# Side-chain swaps in a minibinder against a HEPN domain protein

The target was a HEPN AbiU2-like domain-containing protein from Collinsella.

Target sequence: MYHESDHTVDAAKKELNAGLLELLERCSYLYNEAFYANTKLAILRELSKASSDYENEVICAGCFFRFTQLALTESCFMNCARLFDAKSDVNIGNLIEDVKSHSAEIDALAISLFNDRPNFDRLNPIVHPLAKDEERFYPK

Starting binder: MFQEIFRSFVEVINTDDPDEAVEILKSYYGPDDEEIKELIKEAVKNGNKPLLFFLIILLAAASS

Modelled complex:
């Protein structure tokens, strides 16, 4: 005897599907933060190379290079801080906890979405307009 | 764990070799599902970095 069984199961399936889409949106937001942090690190590495290879030129523009390095460092830290921001509803910890709480259903649905390439590709362009330029920063 | 996710993501997006990407993620999160490994390889081949990030989240959740 299960007087809510059919409606409860259907509601759980709807909640899971909505939860998966919302989870993918949070994943995309956090991906963008990680991508920007990595891009800023790559720029900082190039500035560090320039300091070693072009010491006299860097010394001549010393305030500019120093301020630029400090600004990029602070901006990169802010990207990382947002990834772990306990005050935000969107952070890596909450994302992982949601995956662990619904792991079997989420794994099955996620694998199905990845095997259905058209649906995943539609999500990708929506949440990735700036990431189309990332090949410029990561030459193969 | 959280630092590992960012570190592993940076390492994986800086490689063009699908087999190397699988080995990198195995070193962080241990041996895993053959379907996930194939998805990692396909994501590297296609340059699909958002998929790589999502797969890393799945691996981290499974290993913790």
């Amino acid at each position: 005897m299960y007087h809510e069984s059919d409606h409860t199961v259907d509601a759980a399936k709807k909640e899971l599907n909505a939860g998966l889409l919302e989870l993918l949106e949070r994943c995309s937001y956090l991906y963008n933060e990680a991508f920007y942090a990595n891009t800023k690190l790559a720029i900082l590495r190039e500035l560090s190379k320039a300091s070693s290879d072009y010491e006299n030129e860097v010394i001549c523009a010393g305030c500019f290079f120093r301020f630029t390095q400090l600004a990029l460092t602070e901006s990169c830290f802010m990207n990382c801080a947002r990834l772990f921001d306990a005050k935000s509803d969107v952070n890596i910890g909450n994302l992982i906890e949601d995956v662990k709480s619904h792991s079997a259903e989420i794994d099955a649905l996620a694998i199905s979405l990845f095997n259905d390439r058209p649906n995943f590709d539609r999500l990708n362009p929506i949440v990735h307009p700036l990431a189309k330029d990332e090949e410029r920063f990561y030459p193969k | 764990m959280f630092q590992e996710i960012f570190r592993s993501f940076v390492e994986v997006i800086n490689t063009d070799d699908p087999d190397e990407a699988v080995e990198i993620l195995k070193s962080y999160y241990g041996p895993d599902d053959e379907e996930i490994k194939e998805l990692i390889k396909e994501a590297v081949k296609n340059g699909n970095k958002p998929l790589l990030f999502f797969l890393i989240i799945l691996l981290a959740a499974a290993s913790s």

All structures and effects reported here were computed, not measured.

Design 1. Binder L39, which lay against target F114, was swapped to N, and F53, which touched target C27, L30, Y31 and A34, to L. Put simply, the pair was predicted to make the binder stick far less tightly than the incumbent, here the starting design. No reliable complex emerged. Both swaps plausibly removed hydrophobic packing, but their effects were not separated.

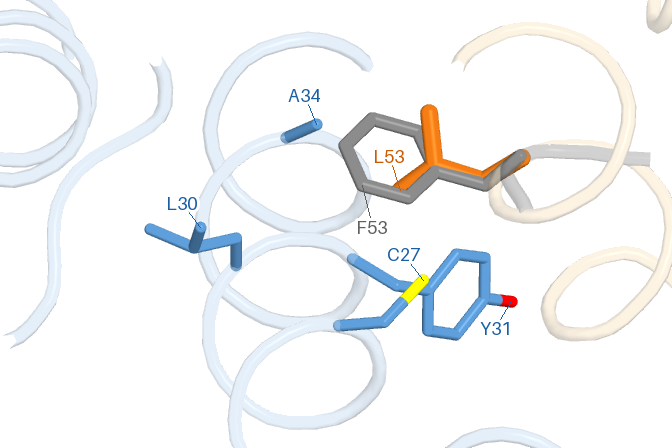
F to L at position 53 on the earlier pose, near target C27, L30, Y31 and A34, with the old side chain gray, the new one orange and target residues blue. The close-ups each come from a single predicted structure, whose polar contacts are dashed; a bond that most other predictions lack is treated as absent in the text.

Design 2. The swaps were F to L at position 2, beside target F84, I92, G93 and I96, and F to Y at 9, beside Y31 and A34. Carrying both, the binder was predicted to be much weaker than the incumbent. Its placement was uncertain, and neither swap could be singled out.

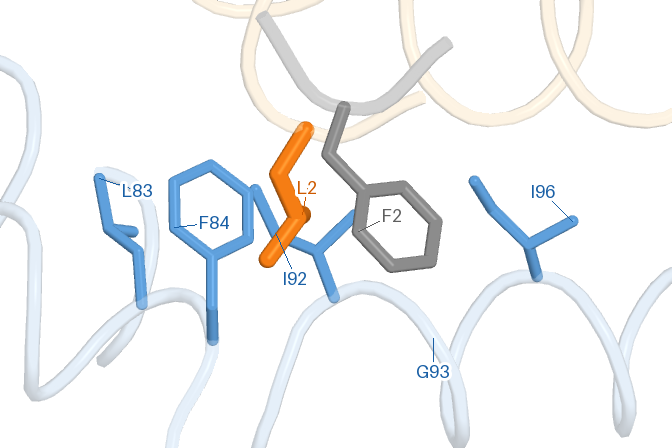
F to L at position 2 on the earlier pose, near target F84, I92 and I96.

Design 3. F at position 2 became E. N at 46, which had no stable contact, became R, and L at 58, which grazed target V99 and D107, became H. The modelled form performed better against the target and became the incumbent. E2 kept F84, I92 and G93 but lost I96. R46 touched target F120 and formed a salt bridge with D121, although it lay near the like-charged R117. H58 met I106 and hydrogen-bonded to D107. The new polar contacts may have helped, but no swap was tested alone.

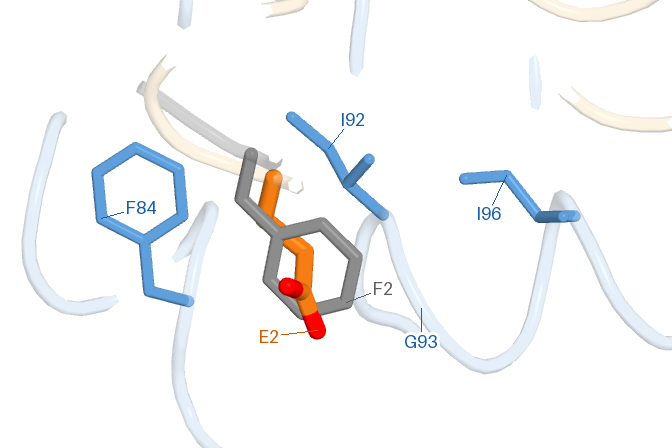
F to E at position 2, near target F84, I92, G93 and I96.

Design 4. A at position 62, which had no lasting target contact, was swapped to K. This was predicted to tighten binding, and the design became the incumbent. K62 formed a salt bridge with target D107, and binder F53 gained contact with A34. A positive charge beside the target's acid probably explained the gain.

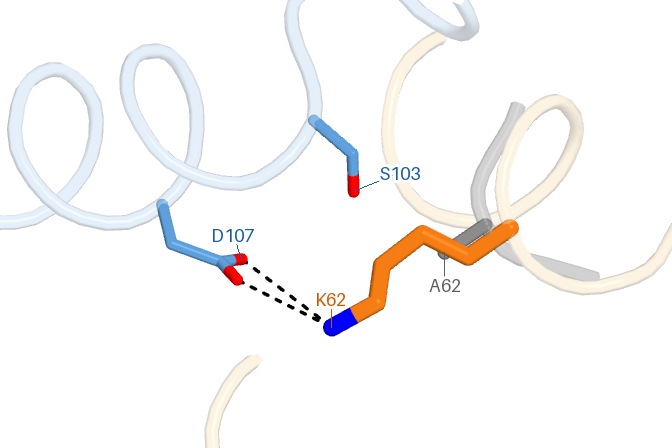
A to K at position 62, near target S103 and D107.

Design 5. Binder loop residue N48, which brushed target F120, and A61, which rested on V99, both became M. The result was expected to be a far weaker binder than the incumbent. The model found no dependable arrangement. Crowding by the long methionine at 61 was one possible cause.

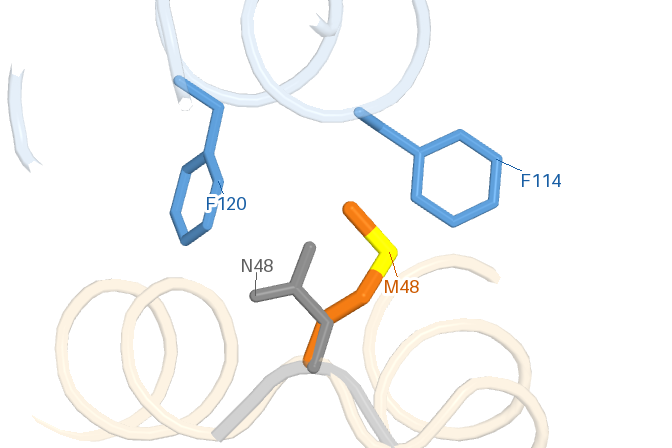
N to M at position 48 on the earlier pose, near target F114 and F120.

Design 6. A at position 61, against target V99, was swapped to V. This form performed worse than the incumbent in the prediction. V61 touched both V99 and K100, and binder E2 and I57 gained contacts, but binder S64 lost its hydrogen bond to target K100. The branched side chain may have nudged the helix end away, suggesting little spare room.

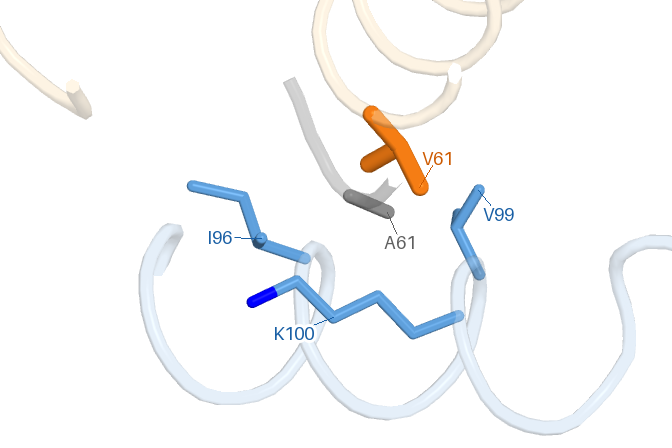
A to V at position 61, near target I96, V99 and K100.

Design 7. The swaps were Q to E at position 3, against target F84; R to G at 46, by now only grazing R117; and H to Y at 58, which touched V99 and I106 and hydrogen-bonded to D107. The binder was predicted to stick about as before, and the incumbent stayed. E3 barely reached F84 and G46 had no stable contact, while Y58 kept the hydrogen bond and reached A110. Either these changes mattered little or they offset one another.

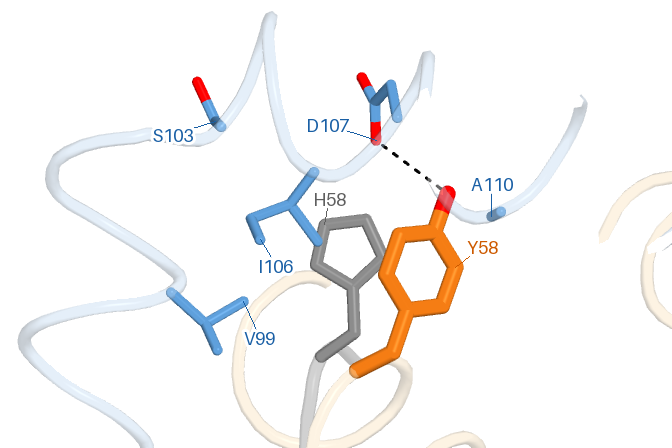
H to Y at position 58, near target V99, I106, D107 and A110.

Design 8. L at position 39, packed against target A110 and F114, was swapped to A. Carrying it, the binder was computed to be weaker than the incumbent. A39 reached only F114, and some contacts shifted elsewhere. A methyl group was probably too small to cover this hydrophobic patch.

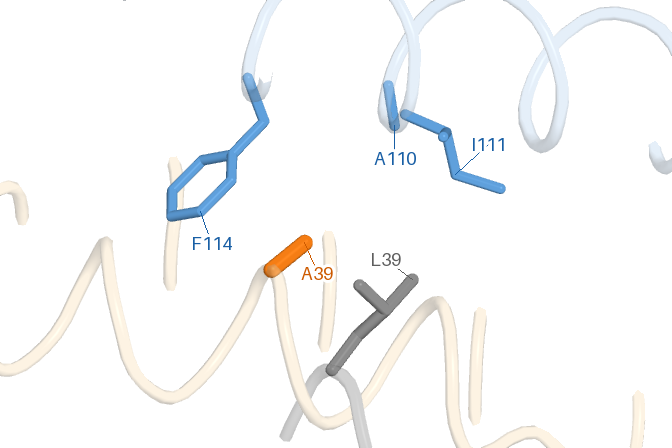
L to A at position 39, near target A110, I111 and F114.

Design 9. F at position 9, lying on target Y31 and A34, became V. The modelled form performed far worse than the incumbent. V9 made no stable target contact, and binder F53 also lost A34. Valine is hydrophobic, but apparently lacked the ring's reach and flat packing surface.

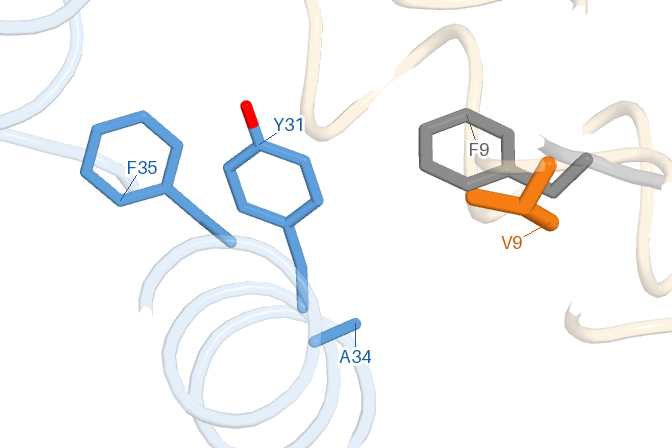
F to V at position 9, near target Y31, A34 and F35.

Design 10. The swaps were F to Y at position 6, against target A34, A37, C80 and L83; I to A at 13, against N38; and I to F at 57, against L95. Together they were predicted to loosen binding greatly, with no trustworthy complex. A buried hydroxyl, lost packing or excess bulk could each have contributed.

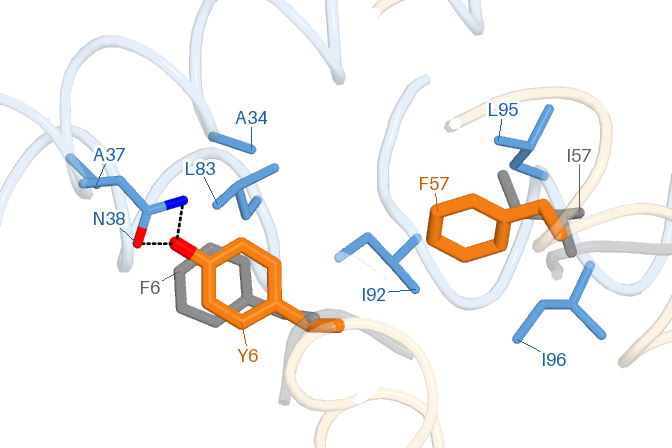
F to Y at position 6 and I to F at 57, near target A34, A37, L83 and L95.

Design 11. F at position 6 became W, F at 54 became Y, and A at 61 became D. The old residues had touched the target's patch around A34 and L83, its L24, C27 and I106, and its V99, respectively. The binder was expected to be much weaker than the incumbent, and its position was unresolved. Each swap brought bulk or polarity to a nonpolar contact, a plausible shared fault.

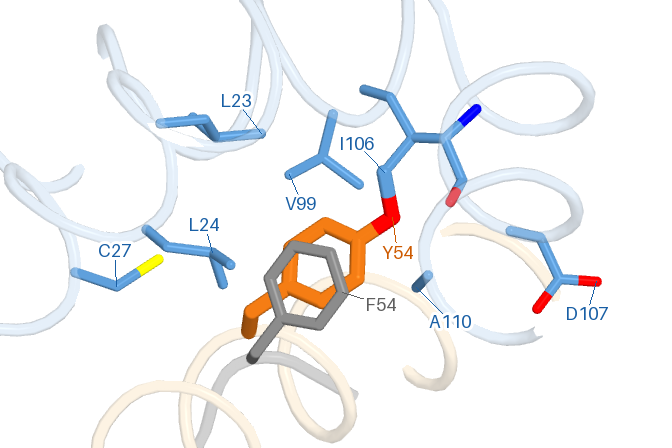
F to Y at position 54, near target L24, C27 and I106.

Design 12. I at position 57, against target L95, became K, and S at 64, hydrogen-bonded to K100, became N. This form was predicted to perform far worse than the incumbent. No convincing complex was obtained. Burying a charge against leucine was the likelier cause, although it was not isolated.

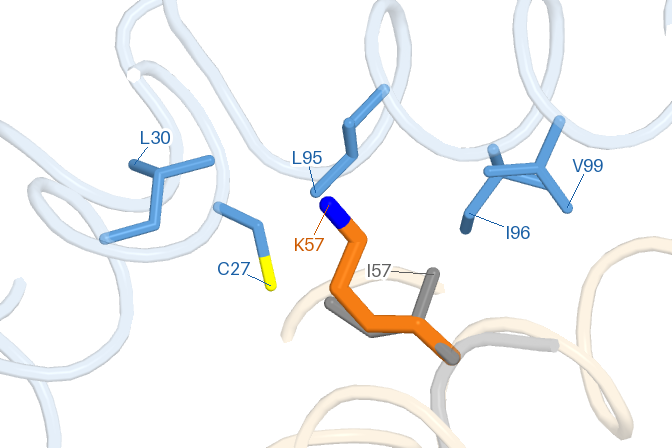
I to K at position 57 on the earlier pose, near target L95, I96 and V99.

Design 13. The swaps were M to Q at position 1, against target I96; I to E at 36, grazing D107; and F to L at 53, against C27, L30, Y31 and A34. Predicted binding became far looser, with no dependable placement. The shared swap with design 1 cast suspicion on losing F53, though E36 might also have been repelled by D107.

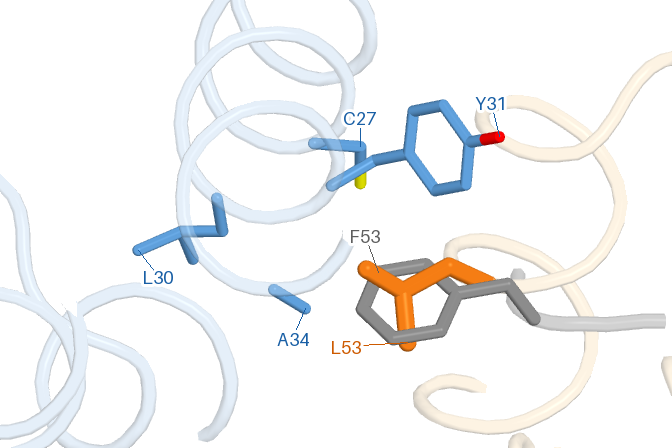
F to L at position 53, near target C27, L30, Y31 and A34.

Design 14. F at position 9, on target Y31 and A34, became I, and E at 42, without a stable contact in the incumbent, became H. The binder was computed to be much weaker and could not be placed reliably. Given design 9, loss of the ring was the likely reason.

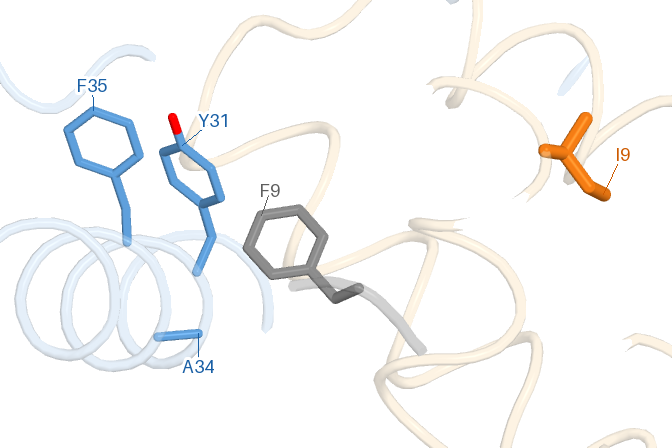
F to I at position 9 on the earlier pose, near target Y31, A34 and F35.

Design 15. N at position 48, brushing target F120, became M, and H at 58, which met V99, I106 and D107, became T. The modelled form performed on a par with the incumbent, which was retained. M48 packed against F120 and N124, while T58 lost the hydrogen bond and only skimmed V99 and I106. Tolerance of M48 here pointed toward M61 as the problem in design 5.

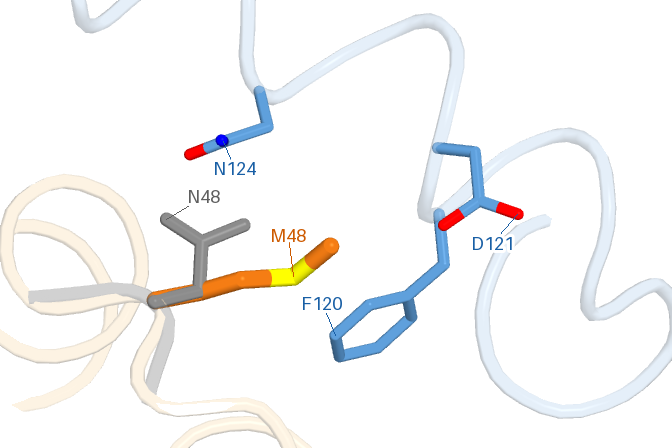
N to M at position 48, with the old binder on the new pose, near target F120, D121 and N124.

Design 16. The swaps were I to M at position 13, against target N38; R to K at 46, grazing R117; and H to L at 58, hydrogen-bonded to D107. Predicted binding was essentially unchanged, so the incumbent remained. M13 touched target F35 instead, K46 lay against R117, and L58 touched only I106. The hydrogen bond from 58 again appeared dispensable.

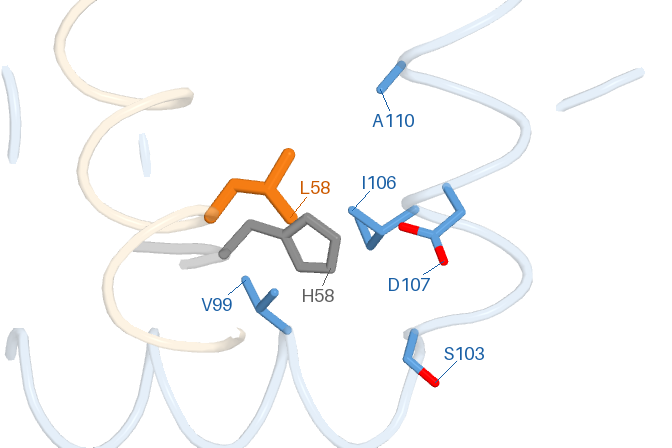
H to L at position 58, near target V99, I106 and D107.

Design 17. I at position 5, against target I92 and I96, became V, and E at 35, which had no stable contact, became Y. Carrying both, the binder was predicted to be stronger and replaced the incumbent. V5 kept only I92, while Y35 packed against A110, I111 and F114. Binder N14 also gained a hydrogen bond to target N38. The ring's coverage of hydrophobic surface was a plausible explanation, but the swaps were not separated.

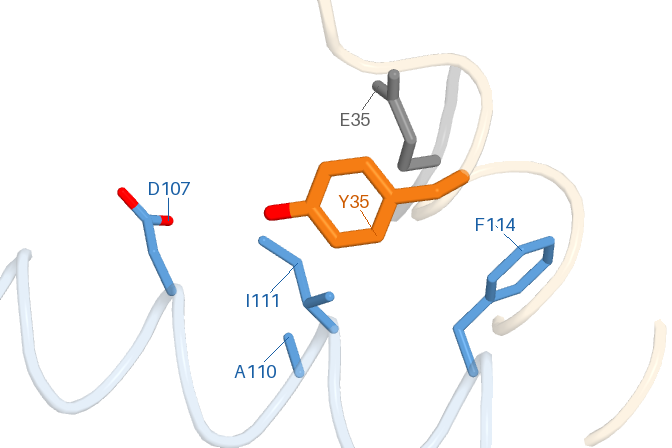
E to Y at position 35, with the old binder on the new pose, near target A110, I111 and F114.

Design 17 was the best overall, with a confidently modelled interface and far better predicted binding than the start. It carried E2, V5, Y35, R46, H58 and K62.

Final binder: MEQEVFRSFVEVINTDDPDEAVEILKSYYGPDDEYIKELIKEAVKRGNKPLLFFLIIHLAAKSS

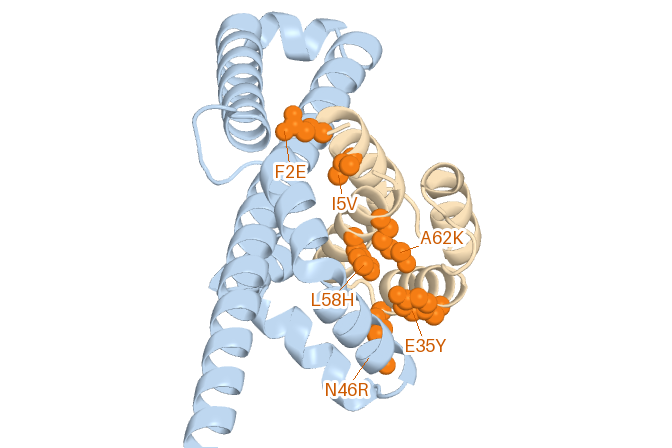
The final complex, with the target pale blue, the binder pale orange and side chains that differ from the start as orange spheres.

The predictions favored a hydrophobic core on the binder's first and fourth helices. The clearest need was phenylalanine at 9, against target Y31 and A34. Grouped swaps also supported keeping F6 by target A37 and L83, F53 by C27 and L30, F54 by L24 and I106, and I57 by L95. On the third helix, the target's patch around A110 and F114 favored leucine over alanine at 39 and probably welcomed tyrosine at 35.

At the edge, the predictions favored a small alanine at 61 and a lysine at 62 near target D107, although that salt bridge was absent from the final model. Binder positions 46, 48 and 58 accepted varied side chains. The changes to avoid were shrinking the core's aromatic rings, enlarging position 61 and, less certainly, adding bulk, hydroxyls or charges within the core.